The target is RNA polymerase subunit sigma-24 from Verrucomicrobiota, or possibly one domain of it.

Target sequence: MSNEGEMFPQTRWSQLARLKAGDETEKREVLGTLYQLYRKPVLAFLFRRGFAHEKAEDLVQDFFLHSMQHQLFEKADTERGRFRGLMLSALQHYAANAHRHDQAQQRRPAGGFVAADEVIAEGGNPAILGVDHHTPENAFTLSWARTLLTRVVEALERECKTTGKQAHFDIFKRFMLLPILEGAVAPSQRDLALEFGLTEKEVANRLVTARRAYQRLLREEIAQYAADSDEVDAEIRDLFATLSGPA

Starting minibinder sequence: SRAARRAARRRRIERRMSRLASRYLSPRAARRFERLLDDLLDTDDDFTVEDADSFFEIYMGLARL

Structure prediction before any mutation:
Amino acid sequence: MSNEGEMFPQTRWSQLARLKAGDETEKREVLGTLYQLYRKPVLAFLFRRGFAHEKAEDLVQDFFLHSMQHQLFEKADTERGRFRGLMLSALQHYAANAHRHDQAQQRRPAGGFVAADEVIAEGGNPAILGVDHHTPENAFTLSWARTLLTRVVEALERECKTTGKQAHFDIFKRFMLLPILEGAVAPSQRDLALEFGLTEKEVANRLVTARRAYQRLLREEIAQYAADSDEVDAEIRDLFATLSGPA
Amino acid sequence: SRAARRAARRRRIERRMSRLASRYLSPRAARRFERLLDDLLDTDDDFTVEDADSFFEIYMGLARL
Repeated sequence: MSNEGEMFPQTRWSQLARLKAGDETEKREVLGTLYQLYRKPVLAFLFRRGFAHEKAEDLVQDFFLHSMQHQLFEKADTERGRFRGLMLSALQHYAANAHRHDQAQQRRPAGGFVAADEVIAEGGNPAILGVDHHTPENAFTLSWARTLLTRVVEALERECKTTGKQAHFDIFKRFMLLPILEGAVAPSQRDLALEFGLTEKEVANRLVTARRAYQRLLREEIAQYAADSDEVDAEIRDLFATLSGPA
Repeated sequence: SRAARRAARRRRIERRMSRLASRYLSPRAARRFERLLDDLLDTDDDFTVEDADSFFEIYMGLARL
């Protein structure tokens, strides 16, 4: 009976380990997932930095290509802080260099983030107008939080579907998602019981199950890019601090 | 008594969640949240402060999508 194998972690719970040690196929899969998680946060950062829309889209692609070429993601290290922080720091440096190149060349944007310019046409910095309270860094973090939670809801739906728990997700959606996202009056648990052919206690139990799965999936999603459980806890605290701030 | 402790716990949950909702949610979202919370409290006598905190965290996150 081997006790040493059972004392080792049986699952890798960081995509960073796959990126560091995997073959080319594994690395490509992880990089694709990182792109899906961070594409929108990077774009949000660049918009708030003042880049025109078409330029910002080009810079997103260039940033990820540059990061791959310099193995930024493979060099992530638990002693250097959290992966999201490393990403943001690299993005700050990248954007500063891109801005200097634009100024030196005096190039006109080919078509861009014109909405910010139009808003400030009457003499102002967007911060002075109060239209946008987010720094580039705050916009990055808020976009990351929204992308993460969207992925968690999608993961909850997939898990419920594949485990024969479609009703659990449907009840969670009717009770929580649709009222929040669409502003509709939520059905009561009694209404849901009648609709689904369940007792009120069975509806309540399905809501408990769905909430627990949501919280577990949130931790699992964050853990894919965290070095250890302390970092997962820290990322969760940052997530909710971000979501508690001004809209 | 056990019934008195359940009632005290419910009142504690209600005060805590009202403060969180008023601090972090718009008035409209806070009213929706409190209606949902009341329904959960009415159907589960064993609903804990931890359950309420979890529910608020999920609600607030979804409200920001």

All complexes described here are computer models, so every binding outcome is a prediction rather than a measurement.

## Variant 1: E57K and M60S

With E57K and M60S in the binder's third helix, predicted affinity is much lower. In the starting design, Glu57 rests against target Phe240 and Met60 against target Ser244. The variant yields no reliable bound model, so the charge reversal and the shorter side chain cannot be judged separately. The starting design remains the baseline.

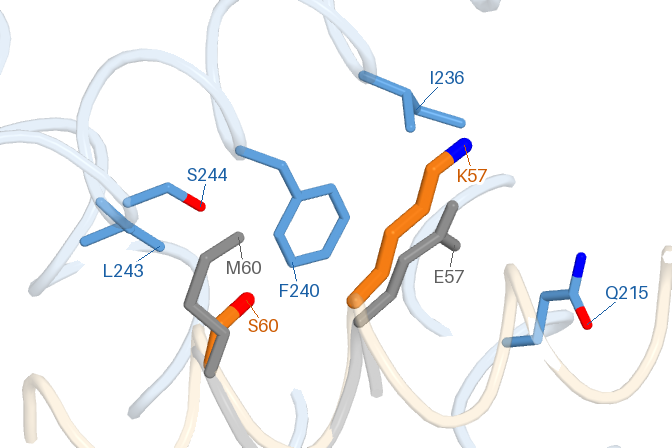
E57K and M60S near target Phe240, Leu243 and Ser244, with old side chains gray, new ones orange and target residues blue. The close-ups each come from a single predicted structure, whose polar contacts are dashed; the text goes by what most predictions agree on, which may be fewer bonds.

## Variant 2: D39A and F55M

D39A and F55M are predicted to diminish binding. Binder Asp39, in helix 2, touches target Phe175 and Ser188 and hydrogen-bonds with Gln189, whereas alanine keeps only Phe175. In helix 3, Phe55 lies against target Met176 and Arg211, but methionine merely grazes Met176. Either loss could matter, and neither change is kept.

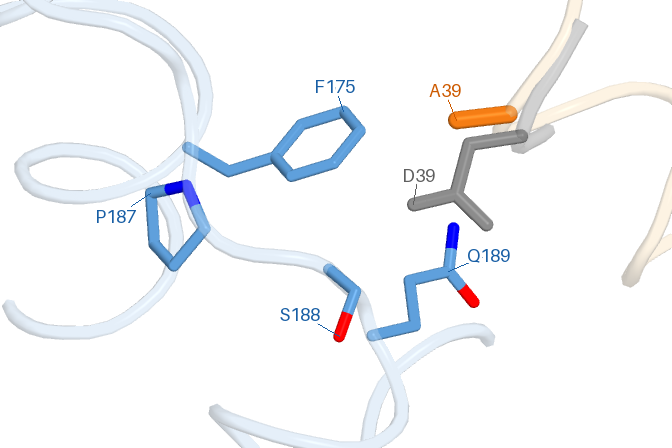
D39A beside target Phe175, Ser188 and Gln189.

## Variant 3: F55L and M60Y

The modelled interface deteriorates sharply with F55L and M60Y. Leucine removes the aromatic ring next to target Met176, while tyrosine adds one near target Ser244. Without a dependable bound structure, the cause stays unresolved, and the baseline stands.

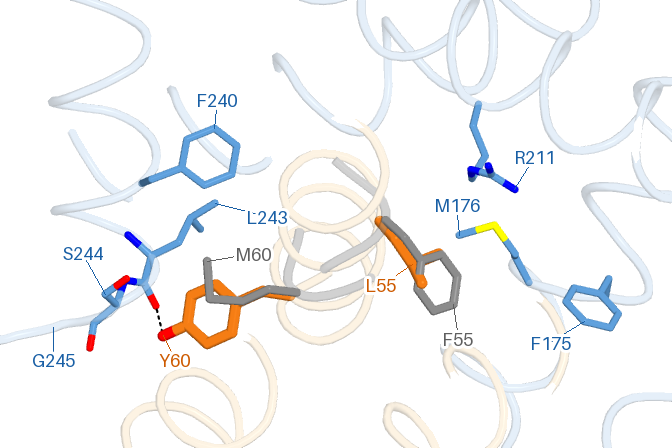
F55L and M60Y with target Met176, Arg211, Phe240 and Ser244.

## Variant 4: L40F and I58L

L40F and I58L are predicted to be severely damaging, and both are dropped. Binder Leu40, in helix 2, meets target Phe175. Ile58, in helix 3, nestles among target Phe172, Met176, Arg211, Tyr214 and Gln215. Both replacements are hydrophobic, so a mismatch in shape is plausible, but no credible complex emerges to test that idea.

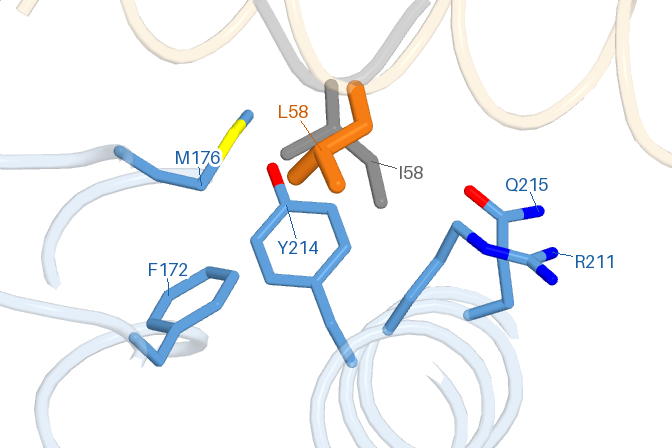
I58L among target Phe172, Met176, Arg211, Tyr214 and Gln215.

## Variant 5: T43H and R64S

Predicted affinity is much higher with T43H and R64S. In helix 2, Thr43 hydrogen-bonds to target Gln189. Histidine still touches that residue but reaches farther, forming a hydrogen bond to target Glu200.

Near the binder's C-terminus, Arg64 places a positive charge close to target Arg146. Serine removes that likely repulsion while keeping the backbone hydrogen bond to Arg146 and the contact with Leu243. It gives up hydrogen bonds to the target backbone at Leu243, Gly245 and Pro246. The new polar partner, the charge relief or both may explain the gain. This variant becomes the baseline.

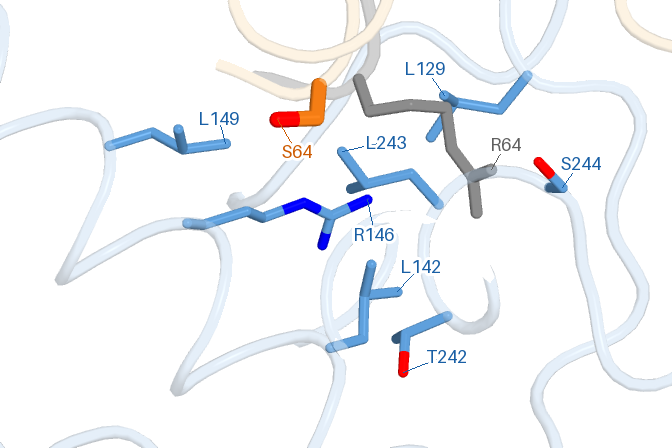
R64S near target Arg146, Leu149 and Leu243.

## Variant 6: D39I and Y59V

Combining D39I with Y59V lowers predicted affinity. Ile39 retains target Phe175 but loses Ser188 and the hydrogen bonds with Gln189, a polar site that a hydrocarbon side chain probably serves poorly. In helix 3, Val59 touches target Ile180 as tyrosine does. Binder Ser54 also loses a backbone hydrogen bond to target Gln215. The baseline is unchanged.

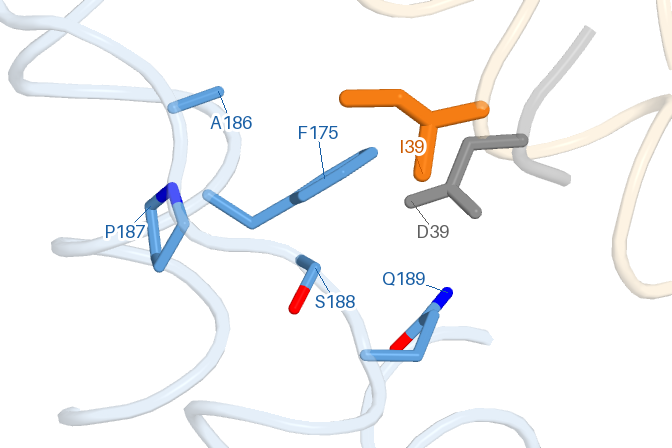
D39I beside target Phe175, Ser188 and Gln189.

## Variant 7: R32L and L62I

R32L and L62I are predicted to boost binding. In helix 2, Arg32 hydrogen-bonds to the backbone of target Gly183, while leucine instead settles against the nonpolar Pro179 and Ile180. In helix 3, Ile62 preserves leucine's contacts with target Phe172, Met176, Leu177 and Ile180 and adds Leu181. Binder Asp39 gains a further hydrogen bond to Gln189.

Fuller coverage of this hydrophobic patch is a reasonable explanation, though the contributions cannot be separated. Both changes enter the baseline.

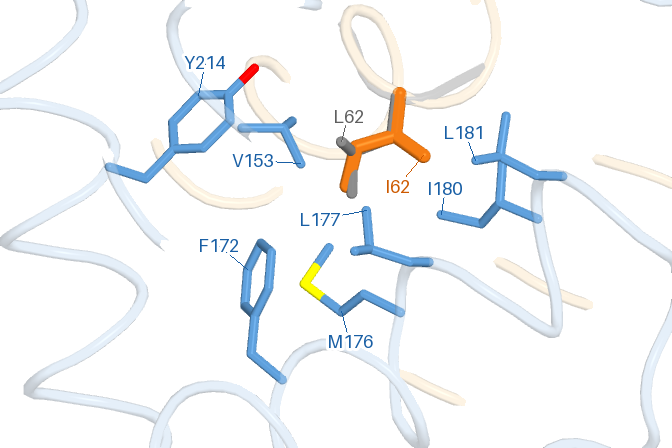
L62I among target Phe172, Met176, Leu177, Ile180 and Leu181.

## Variant 8: D39A and D44P

With D39A and D44P, the modelled interface deteriorates. Ala39 keeps target Phe175 and a backbone hydrogen bond to Gln189, but cannot make the carboxylate's hydrogen bonds. Asp44, in the loop after helix 2, only brushes target Val208, and proline has no lasting contact. The missing carboxylate at 39 may be responsible, although proline could also constrain the loop. Neither change is adopted.

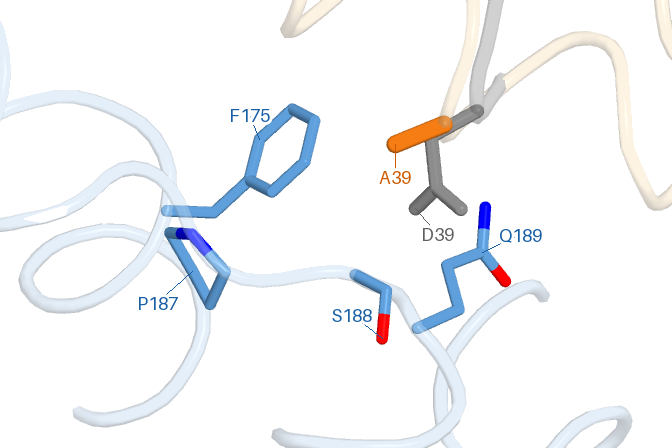
D39A with target Phe175, Pro187, Ser188 and Gln189.

## Variant 9: D39E and L65A

Predicted affinity falls steeply with D39E and L65A. Glu39 preserves the charge and still hydrogen-bonds to the backbone of target Gln189, but loses the other bonds to that residue, perhaps because it is too long. The binder's terminal Leu65 lies against target Leu149 and Thr150, whereas alanine makes only faint contacts nearby. Two separate sites are disturbed at once, and the pair is discarded.

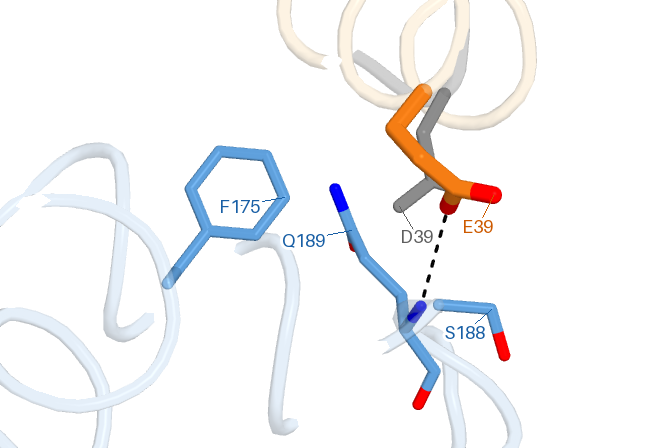
D39E beside target Phe175, Ser188 and Gln189.

## Variant 10: S54D and M60H

S54D and M60H are predicted to be tolerated, with no clear gain. In helix 3, Asp54 replaces serine's hydrogen bonds to target Gln215 with simple contact. His60 covers target Leu243 and Ser244 just as methionine does, suggesting that this spot accepts some polarity. The baseline stays as it is.

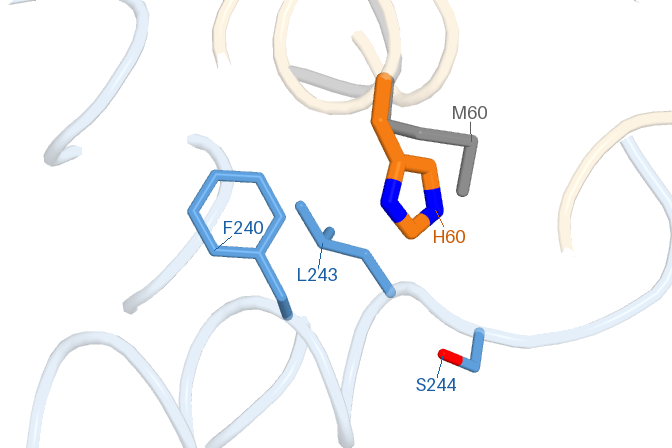
M60H near target Phe240, Leu243 and Ser244.

## Variant 11: L36I and I58W

L36I and I58W are predicted to be damaging. In helix 2, Ile36 keeps leucine's contact with target Phe175 and adds Ala186. Trp58 reaches target Val153 and Leu177 and hydrogen-bonds to the Met176 backbone, but gives up Arg211 and Gln215.

Elsewhere, binder Asp44 gains a salt bridge to target Arg211, while Leu32 leaves Ile180 and both Asp39 and Ser54 lose hydrogen bonding. The bulky ring may be shifting the whole binder, so that new contacts come at the expense of existing ones. The variant is set aside.

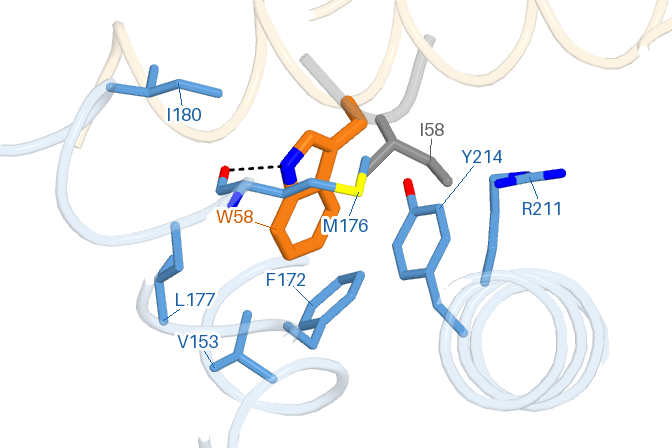
I58W among target Val153, Phe172, Met176, Leu177 and Tyr214.

## Variant 12: L32F and D39G

Predicted affinity is lower with L32F and D39G. Phe32 retains target Pro179 and Ile180 and extends to Gly183 and Ala184. Gly39 keeps only a backbone hydrogen bond to target Gln189, and glycine also tends to destabilize helices. Any benefit from the larger ring is apparently outweighed, and the baseline holds.

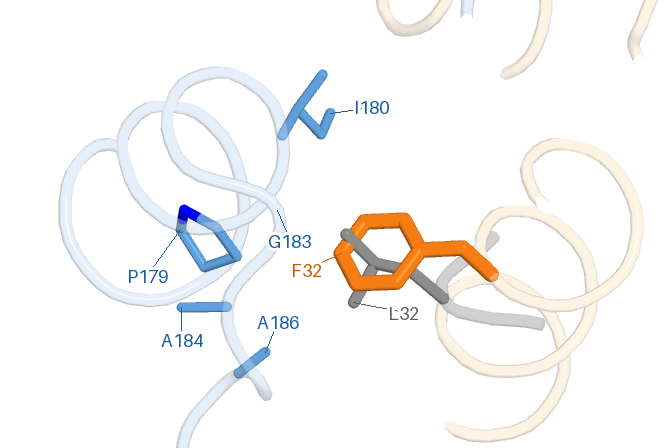
L32F beside target Pro179, Ile180, Gly183 and Ala184.

## Variant 13: D51E and S54D

D51E and S54D leave predicted affinity essentially unchanged. Position 51, in helix 3, has no persistent target contact with either acid. Asp54 keeps the backbone hydrogen bond to target Gln215 and loses serine's side-chain bond, seemingly at little cost. Neither change is carried forward.

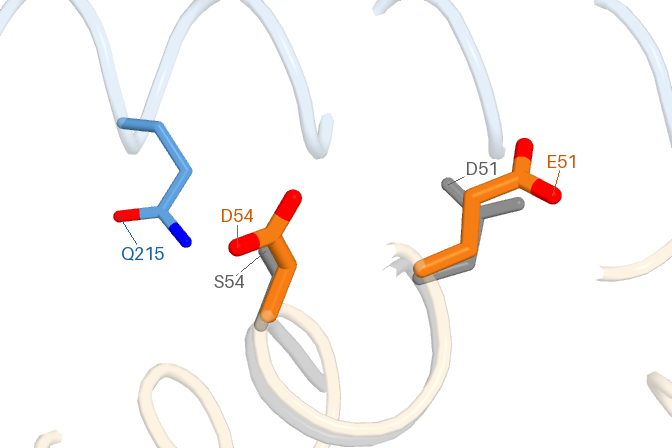
D51E and S54D with target Gln215.

## Variant 14: S54D and Y59F

The modelled interface is about as good with S54D and Y59F as without them. Asp54 touches target Gln215 and bonds to it through the binder's backbone. Phe59 meets target Ile180 as tyrosine does, which suggests the hydroxyl is dispensable. The baseline is retained.

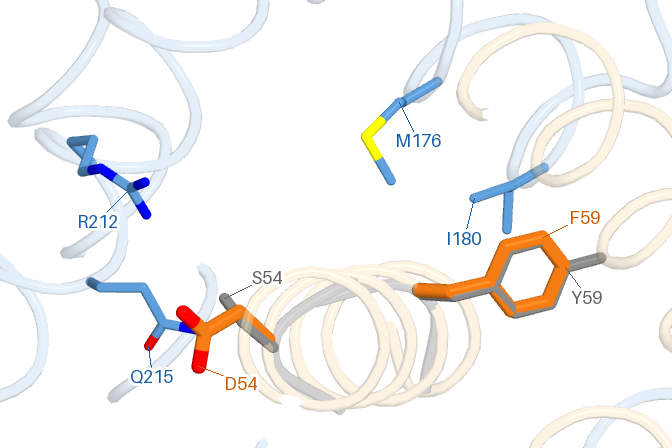
S54D and Y59F near target Met176, Ile180 and Gln215.

## Variant 15: S54D and E57D

S54D and E57D are predicted to be neutral. This time Asp54 hydrogen-bonds to target Gln215 through its side chain, while the shorter Asp57 still reaches target Phe240. With the same partners engaged, little changes, and the baseline remains.

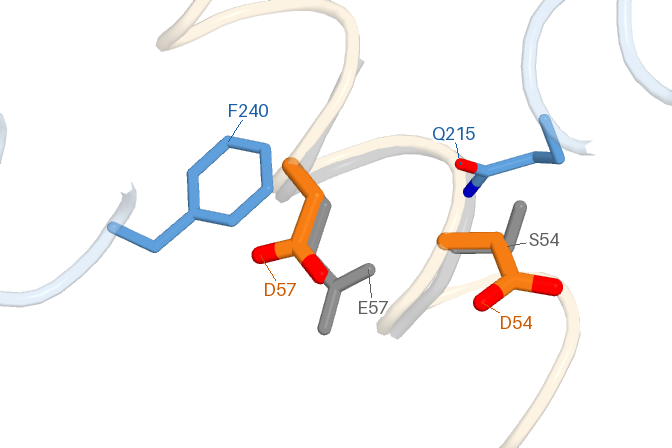
S54D and E57D with target Gln215 and Phe240.

## Variant 16: D44Q and M60H

Predicted affinity holds roughly steady with D44Q and M60H. From the loop, Gln44 only skims target Val208 and Arg211, and His60 maintains methionine's contacts with Leu243 and Ser244. Small shifts elsewhere appear to balance out, and neither change is kept.

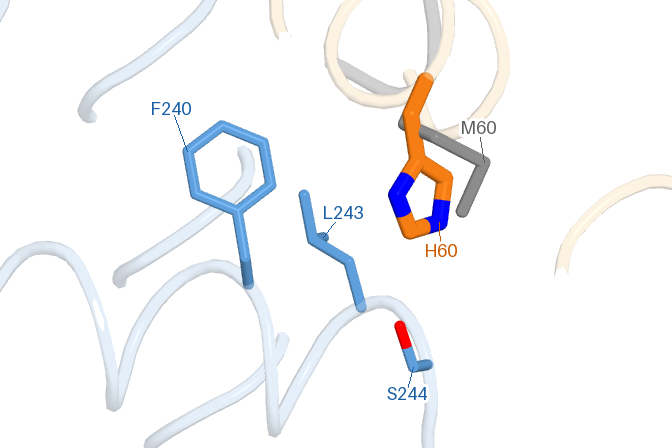
M60H beside target Phe240, Leu243 and Ser244.

## What the target wants

The best design is variant 7, which carries R32L, T43H, L62I and R64S. Its predicted affinity is far higher than that of the starting design, and its interface is modelled with confidence.

Final sequence: SRAARRAARRRRIERRMSRLASRYLSPRAARLFERLLDDLLDHDDDFTVEDADSFFEIYMGIASL

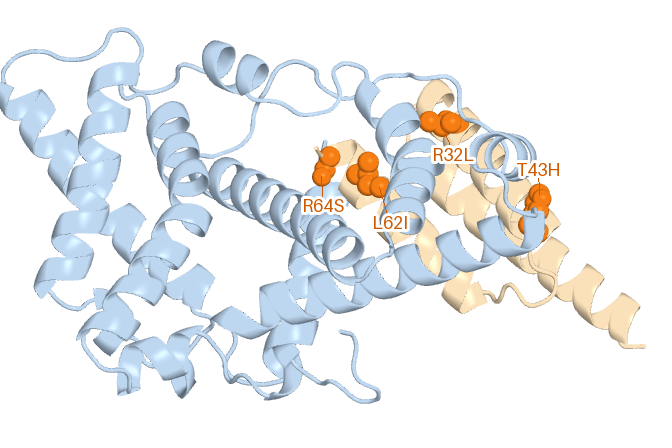
The final complex, with the target pale blue, the binder pale orange and side chains that differ from the start as orange spheres.

The predictions favor a closely fitted hydrophobic core, although all changes came in pairs and individual preferences are inferred. Binder Ile58 and Ile62 sit against target Phe172 and Met176, supported by Phe55. Leu32 and an aromatic residue at 59 cover Ile180, Leu36 and Leu40 meet Phe175, and Leu65 rests on Leu149 and Thr150.

Around that core, the models favor Asp39 bonding with target Gln189, His43 reaching Glu200, and a small, neutral residue at 64 beside Arg146. There is some latitude for serine or aspartate at 54, either acid at 51 and 57, aspartate or glutamine at 44, and methionine or histidine at 60.

The predictions argue against replacing Asp39, since every variant that does so fares worse. They also discourage a positive charge near Arg146, reshaping Ile58, and trimming Phe55 or Leu65.